Fitting a nanobody to a PilZ domain

The surface this nanobody covers is mostly beta strand, bordered by loops and a short stretch of helix, with hydrophobic side chains lying alongside charged and polar ones. It belongs to a PilZ domain-containing protein from unclassified Candidatus Omnitrophota.

Target sequence: MIERRKNIRAKKNIPLKLADTAFDIITETVDISSSGVYCRVTRNLVPMSKIEVVLLIPGKDASSPTRKIRCKGVVVRTEPAIIKYADKAHYNIAIFFTDISKKDQKIAEDYVASGNLDPAEIQISQ

Starting nanobody: QVQLVESGGGLVQAGGSLRLSCAASGFTSDILIMAWYRQAPGKEREWVAAISISEPATRYADSVKGRFTISRDNAKNTVYLQMNSLKPEDTAVYYCNVIADRRRANFNEYWGQGTQVTVSA

Folding the sequences together gives this model.
């Protein structure tokens, strides 16, 4: 049996599109892993909702192109979110990827792993 | 340690009923969705029914609507699949599936070993 790797999570704001036949939502992730995303929207997406997911993953460096992940997802949790000074209700939405290619899952996995890389790389600029 | 224990499979005549159970234990994370899948010989595994835990909702594959009912014991992490009006086409290994989340977007997926359901003509 192949060992199931524990999901690594990154707190990253990645461009995210959520869609079905009734809506298109453009937003950002709050968290991302190889298995799913957490985001905030102004539409109450109920658990078990099936949606199309598009993520725009930045390239590793300035010479690398942005990579697009397109897959299916299912809403697995919805919670009201408190947003200061908001004029609309907000919802925190957890989405599990249900139909993602191995290639695209690897892209997400590598991105998340690099996002947890060495804070010293940032500190070197000081 | 995580365990999914399935039970309730067996041999039944067409038109009969069975009730499957899946008991989930050992989870240290939030269980979000519990589902049933099935796989007939020579076919791909297909989704049958699912129930969400935090905002209870059920969904069914079209092929089983009106005949199967998924339910949950709210006091336990146990899900049931009541299968009525069984047809030979329902013959398959039925698998329990759990999606759990420790904290936002950090999901784990778990599968049971399956329980055989055989519906004779």
């Amino acid at each position: 049996m192949i060992e199931r790797r524990k999901n690594i999570r990154a707190k990253k704001n990645i461009p995210l599109k959520l869609a079905d036949t009734a809506f298109d939502i453009i937003t950002e992730t709050v968290d991302i892993s190889s298995s799913g995303v957490y985001c905030r929207v102004t539409r109450n997406l109920v658990p078990m909702s099936k949606i199309e997911v598009v993520l725009l993953i930045p390239g590793k460096d300035a010479s690398s192109p942005t990579r697009k992940i397109r897959c299916k997802g299912v809403v697995v949790r919805t919670e009201p979110a408190i947003i200061k000074y908001a004029d609309k209700a907000h919802y925190n939405i957890a989405i599990f990827f249900t139909d993602i290619s191995k290639k695209d899952q690897k892209i997400a996995e590598d991105y998340v792993a690099s996002g947890n890389l060495d804070p010293a790389e940032i500190q070197i600029s000081q | 340690q995580v365990q999914l224990v399935e039970s309730g499979g067996g041999l039944v005549q067409a038109g009969g009923s069975l009730r499957l159970s899946c008991a989930a234990s050992g989870f240290t994370s939030d269980i979000l969705i519990m589902a049933w899948y099935r796989q007939a010989p020579g076919k791909e595994r297909e989704w049958v029914a699912a129930i969400s835990i935090s905002e209870p909702a059920t969904r069914y594959a079209d092929s089983v609507k009106g005949r199967f009912t998924i339910s949950r014991d709210n006091a336990k992490n146990t899900v049931y699949l009541q299968m009525n009006s069984l047809k030979p086409e329902d013959t398959a290994v039925y698998y329990c599936n759990v999606i759990a989340d420790r904290r936002r977007a950090n999901f784990n997926e778990y599968w049971g070993q399956g329980t055989q359901v055989t519906v004779s003509a």

Numbering runs sequentially along each chain and follows no antibody scheme. All structures, and all verdicts on whether a mutation helps binding, are computed rather than measured.

At the start, the binder's CDR1 lies against target M48, V76 and R77, and its CDR2 against target P47 and M48. CDR3 sets F107 among target S35, G36, V76, A94, I95 and F96. Each trial mutates the incumbent, the best binder so far, and is compared with it. Mutations carry forward only when the variant ranks higher.

1. What does D101E+R102P+N106I do in CDR3? The variant ranks far higher and becomes the incumbent. Where D101 only grazes target R77, the longer E101 forms a salt bridge. I106 extends its position's contact from target N7 to I8 and R9, while position 102 has no stable partner before or after. Better charge pairing and broader packing are plausible causes, but their shares cannot be separated.

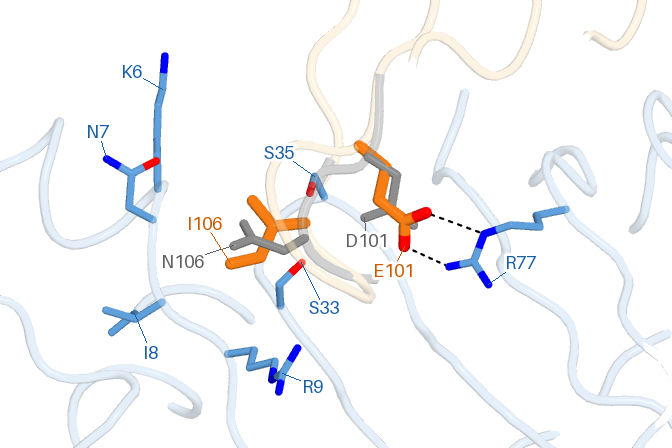
N106I and D101E, old side chains gray and new ones orange, with target N7, I8, R9 and R77 in blue. Here and below, any dashes link polar atoms that lie close in one sampled model; the text follows the consensus of the predictions, so the two can differ.

2. How about I106L+F107Q, in the same loop? It ranks far lower, and the binder can no longer be placed reliably. Leucine keeps position 106 hydrophobic, whereas glutamine replaces a well-packed ring with a polar amide. That makes F107Q the likelier cause, though it is not tested alone.

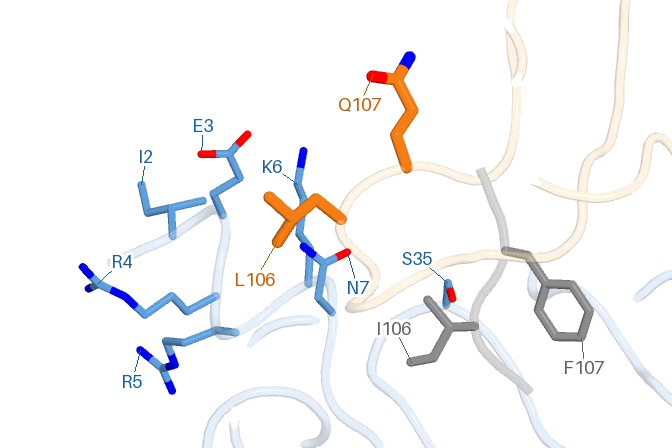
F107Q and I106L, laid onto the earlier pose, with target K6, N7 and S35.

3. Where does I33G+N108R land? Higher, so both mutations stay. In CDR1, glycine gives up isoleucine's packing against target M48 and V76 and merely brushes M48. In CDR3, R108 hydrogen-bonds to target N7, where asparagine has no lasting partner. Binder R59 also gains target V46 and S49, and binder I99 gains target V74, so removing bulk may let other residues settle closer.

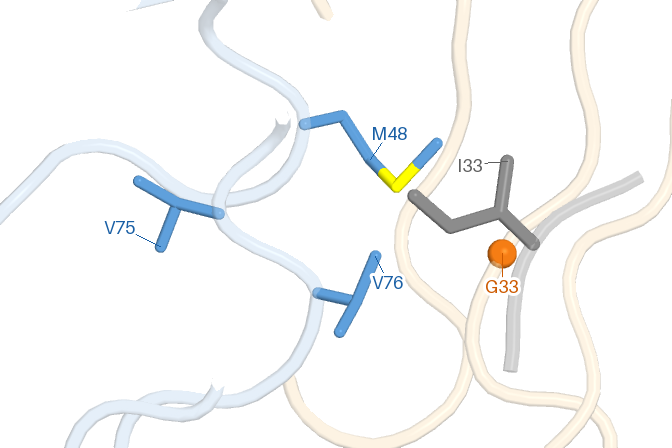
I33G beside target M48 and V76.

4. What follows from D30E+G33D+R104K? The design ranks lower. In CDR1, E30 preserves the salt bridge to target R77, and D33 presses a carboxylate against hydrophobic target M48. In CDR3, K104 still lies against target R9 and Y38 but lacks arginine's salt bridge to target D31. The misplaced charge or the missing bridge could outweigh new CDR2 contacts with target V46 and T78.

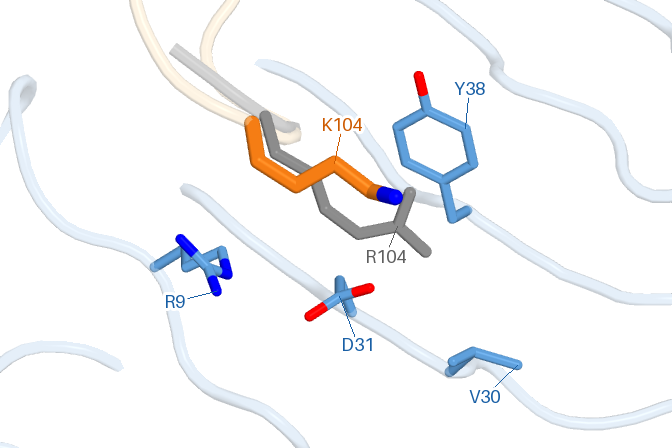
R104K with target R9, D31 and Y38.

5. Does L32G+A57V+R103Y, one mutation in each CDR, move the ranking? It stays about level, and the incumbent remains. G32 largely releases target V76, while V57 rests on target P47 as alanine does. Y103 trades a hydrogen bond to the backbone of target N7 for contacts with the target's tail, Q123 to S125. Binder D30 loses its bridge to target R77, and gains and losses appear to cancel.

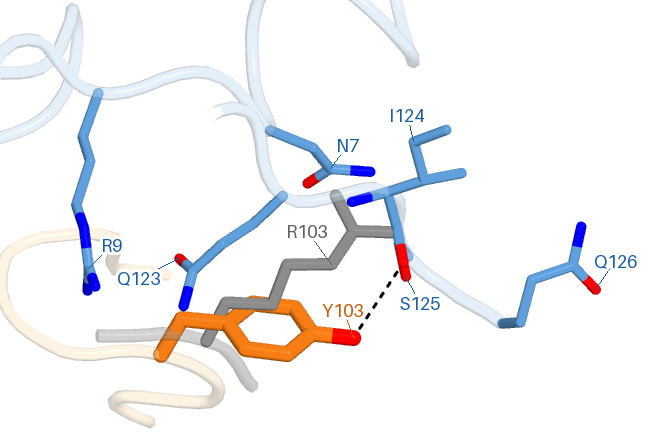
R103Y with target N7, Q123, I124 and S125.

6. What happens with L32I+I51M+I99M, which keeps all three positions hydrophobic? It ranks far lower, and the binder sits differently. I99 in CDR3 contacts target V74, V76 and F96, but M99 keeps only F96. Binder position 32 moves from target V76 to R77, and position 51 stays marginal. Shape seems to matter here, with flexible methionine perhaps a poor substitute for branched isoleucine at 99.

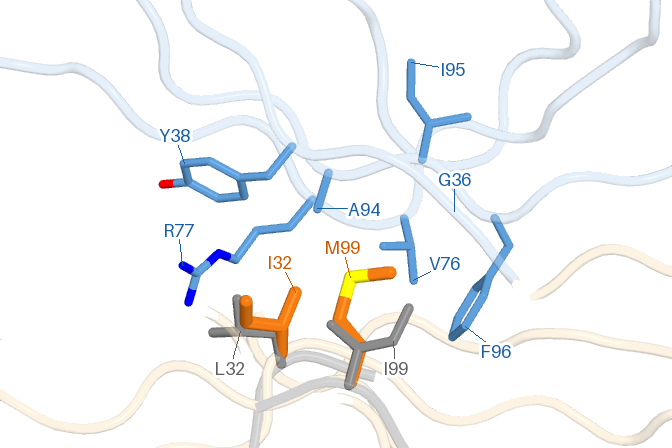
I99M and L32I, the old binder laid onto the new pose, with target V76, R77 and F96.

7. And L32G+S54T+R103Y? This ranks higher and takes over as incumbent. The mutated residues themselves lose contact: G32 only skims target V76, T54 drops serine's faint touch on target V76 and R77, and Y103 leaves target N7 to graze R9. Elsewhere, binder E55 gains a hydrogen bond to the backbone of target T78, and the backbone of binder R104 gains one to target R9, although binder D30 loses its salt bridge. Only positions 54 and 57 distinguish this variant from trial 5, which suggests an indirect effect through CDR2.

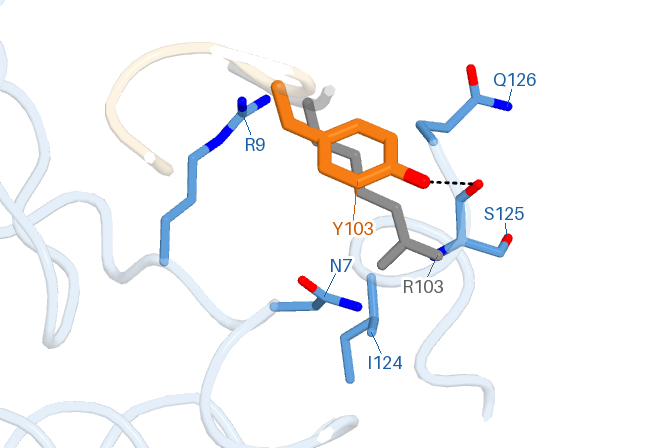
R103Y with target N7, R9 and I124.

8. How does S52H+A105T+F107M fare? Far lower. H52 packs more fully against target P47 and M48, and T105 adds hydrogen bonds to target D31 and S35. M107 keeps the backbone bond to target S35 but stops packing against S35 and A94, and binder E55 loses target P47 and T78. Added contacts need not mean a better fit, and methionine may fill the ring's place poorly.

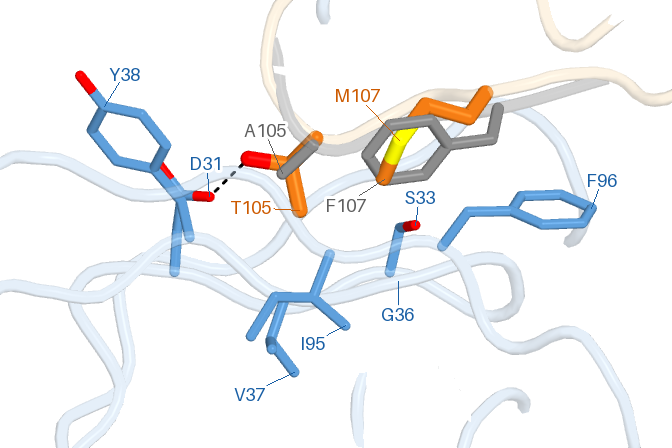
F107M and A105T with target D31, Y38 and F96.

9. What comes of E101Y+P102H+R108Q in CDR3? A lower rank. Y101 lies against target V76, R77 and A94 but cannot form glutamate's salt bridge, and Q108 exchanges the hydrogen bond to target N7 for glancing contacts. H102, like proline, has no settled partner. Binder D30 regains its bridge to target R77, which apparently does not make up for the polar links lost.

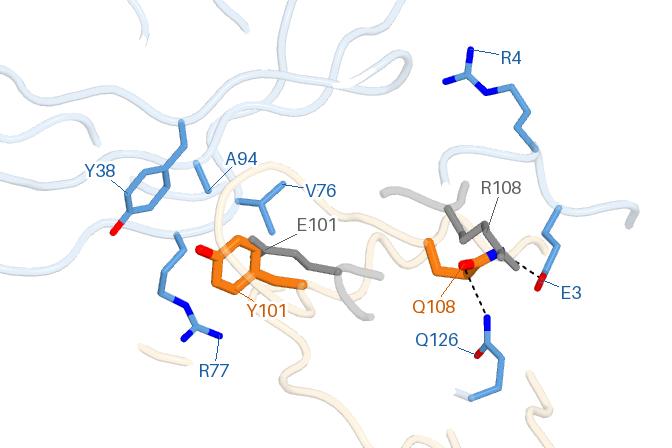
E101Y and R108Q with target E3, R4, V76 and R77.

10. What if CDR2 takes S52L+E55Q+A57G? The variant ranks lower. L52 meets target P47 and M48 more closely than serine does, but Q55 loses glutamate's hydrogen bonds to target T78 and nearly leaves target P47, which G57 also releases. The extra hydrophobic contact seems worth less than the anchoring given up.

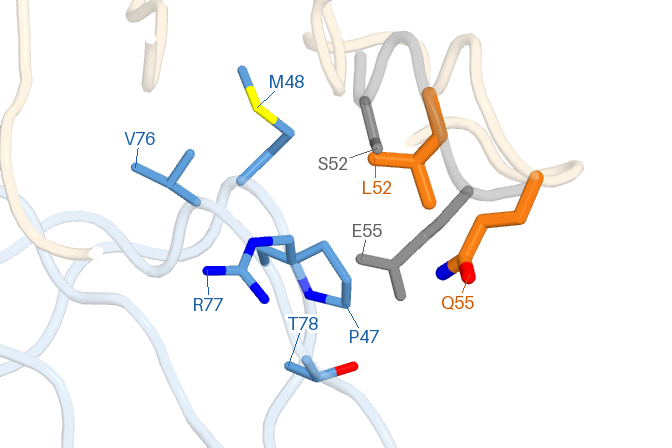
E55Q and S52L with target P47, M48 and T78.

11. Where does R59Y+E101F+R104V leave the design? It ranks far lower, with no dependable placement on the target. In the incumbent, R59 lies along target M48 and S49, E101 pairs with target R77, and R104 pairs with target D31. The uncharged replacements can form neither salt bridge, a likely cost, though no single mutation can be blamed.

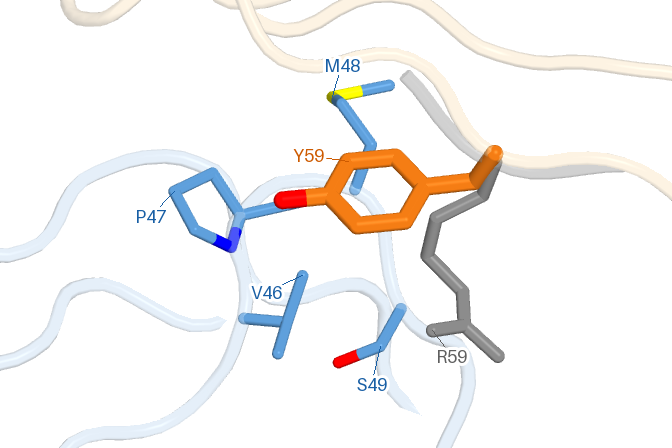
R59Y, laid onto the earlier pose, with target M48 and S49.

12. What about A50I+I99V+F107K? It ranks far lower, and its pose is uncertain. In the incumbent, A50 touches target M48, I99 touches target V74 and F96, and F107 fills the neighbouring hydrophobic patch. Burying a charged lysine there is probably costly, and extra bulk at binder position 50 may add to the trouble.

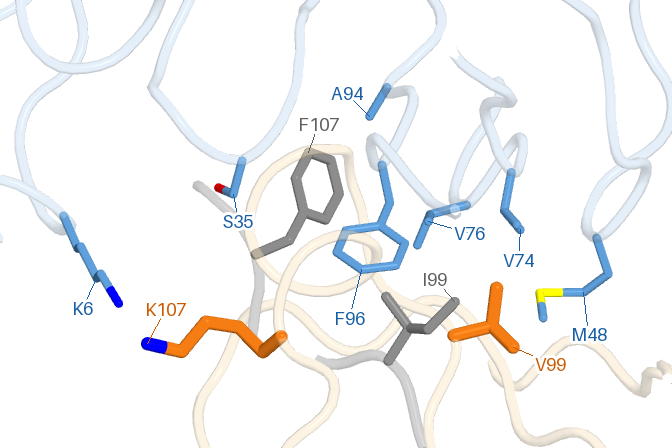
F107K and I99V, laid onto the earlier pose, with target V74, V76 and F96.

13. How does the design respond to I99T+Y103F+A105R? It ranks far lower. A105 fits against target V37 and Y38, its backbone bonded to target S33. Arginine loses that bond and bridges to target D31, but also approaches the like charge of target R77. The pose shifts, with T99 trading target V74 for M48 and V76, and F103 making no lasting contact. Crowding and repulsion at 105 are reasonable suspects.

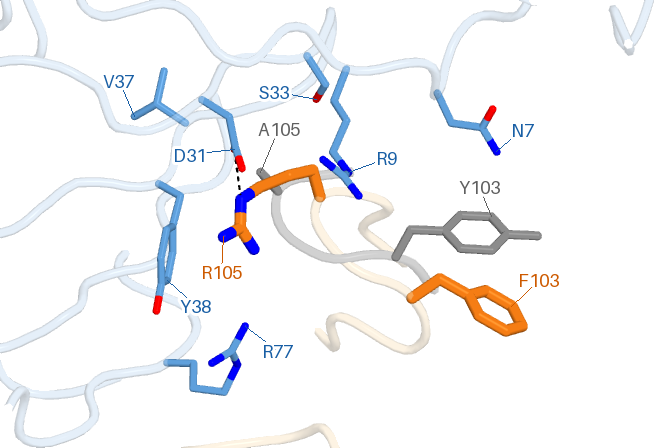
A105R and Y103F with target R9, D31, Y38 and R77.

14. What does G32S+I99V+R108Y bring? A lower rank, along with a displaced binder. S32 meets target P47, V99 swaps target V74 for M48 and V76 while keeping F96, and Y108 loses the hydrogen bond to target N7. Because this drop is milder than in trial 12, I99V alone probably does not explain that earlier result.

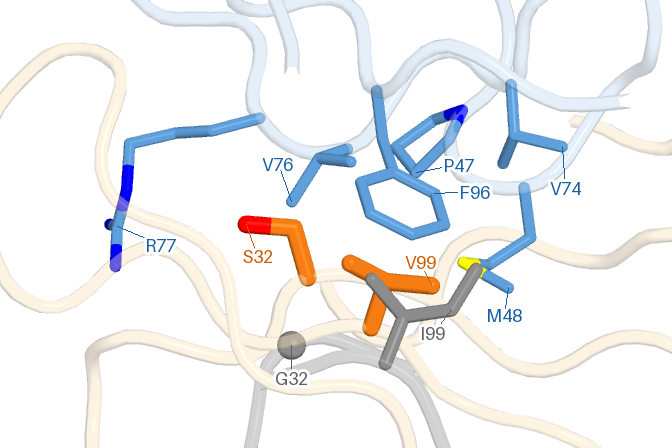
I99V and G32S with target P47, M48, V74 and F96.

15. How does E55I+R59M+R108T compare? It ranks far lower. I55 cannot make glutamate's hydrogen bonds to target T78, M59 slides from target M48 to V46 while keeping S49, and the short T108 loses target N7. As the binder shifts, even F107 loses its backbone bond to target S35. The long, charged side chains may therefore help hold the hydrophobic contacts in register.

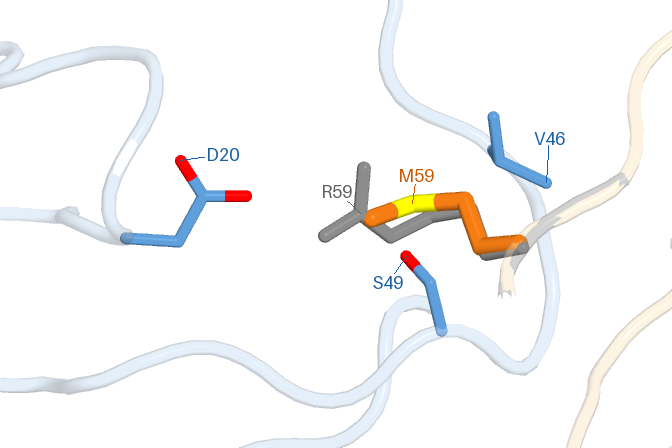
R59M, the old binder laid onto the new pose, with target V46 and S49.

16. What is the effect of M34F+F107D+E109W? The variant ranks far lower, and no trustworthy pose emerges. In the incumbent, M34 hardly reaches target M48, while F107 and E109 both rest on target F96. Aspartate is a poor chemical match for that nonpolar surface, although the two larger aromatic residues could also disturb the fit.

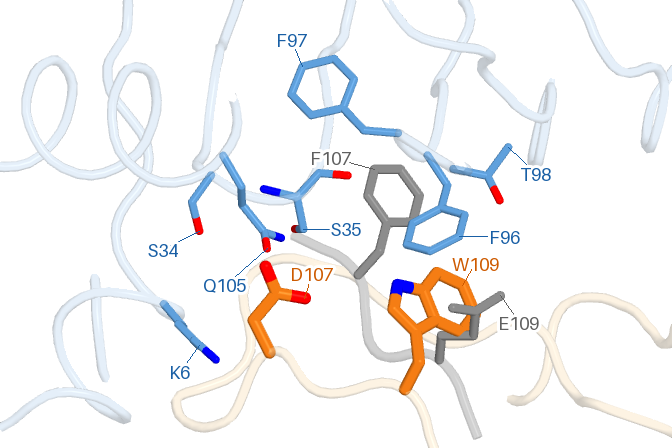
F107D and E109W, laid onto the earlier pose, with target S35, F96 and T98.

17. Where does M34V+F107V+R108H stand? Far lower, with the binder shifted. Of phenylalanine's packing partners, V107 retains only target F96, and its backbone now bonds to target R4. H108 loses target N7, while position 34 still just grazes target M48. Together with trial 8, this suggests that position 107 needs a broad ring as well as hydrophobicity.

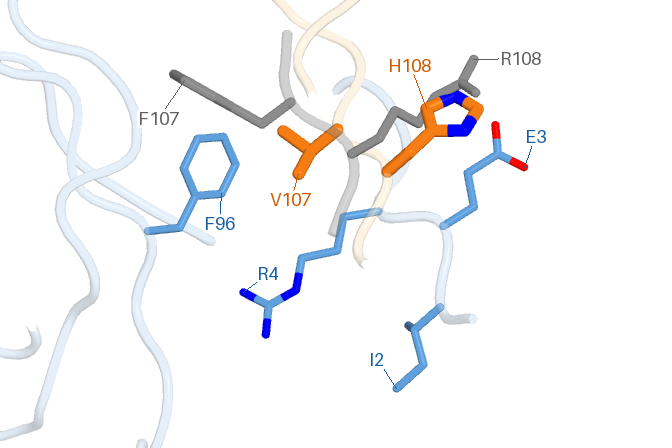
F107V and R108H, the old binder laid onto the new pose, with target E3, R4 and F96.

18. What results from I99M+E101Q+R108Y? It ranks far lower, and the pose moves. M99 leaves target V74 and scarcely meets F96, neutral Q101 loses the bridge to target R77, and Y108 gives up the bond to target N7. Several CDR3 anchors weaken together, though the parallel with trial 6 casts suspicion on methionine at 99.

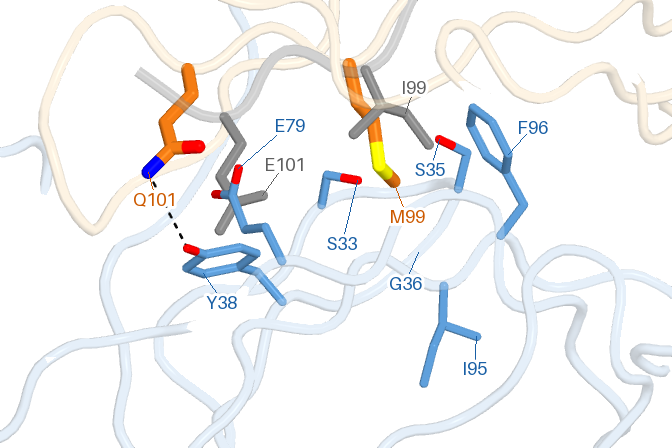
I99M and E101Q, the old binder laid onto the new pose, with target Y38 and F96.

The best design overall comes from trial 7 and carries L32G+I33G+S54T+D101E+R102P+R103Y+N106I+N108R. It ranks far higher than the start, and its interface is predicted with confidence.

Final sequence: QVQLVESGGGLVQAGGSLRLSCAASGFTSDIGGMAWYRQAPGKEREWVAAISITEPATRYADSVKGRFTISRDNAKNTVYLQMNSLKPEDTAVYYCNVIAEPYRAIFREYWGQGTQVTVSA

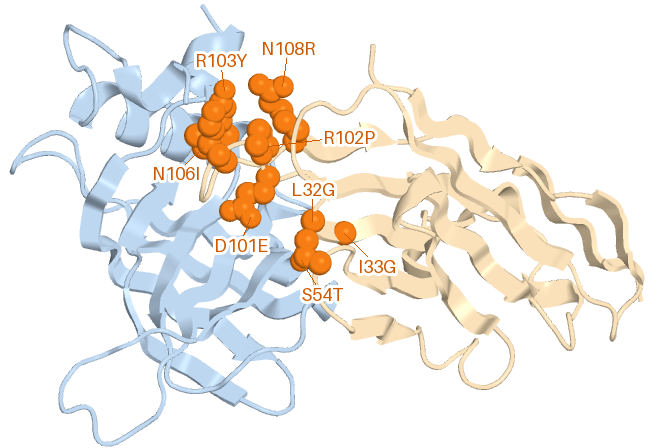
The whole final complex, target pale blue and binder pale orange, with side chains that differ from the start as orange spheres.

So what does this target want from a binder? Since the mutations come in groups, each preference is an inference. The predictions favor a hydrophobic CDR3 core, with phenylalanine at 107 against target G36, V76 and A94 to F96, isoleucine at 99 against target V74 and F96, and isoleucine at 106 along target N7 to R9. A small alanine suits 105, beside target V37 and Y38.

Around that core they favor matched polar partners: binder E101 for target R77, binder R104 for target D31, binder R108 for target N7 and binder E55 for target T78. Binder A50, A57 and R59 cover the target's P47 to S49, while CDR1 can stay small at 32 and 33. They disfavor replacing the ring at 107, methionine at 99, bulk at 105, charge buried against hydrophobic residues, and trading the polar anchors for extra packing.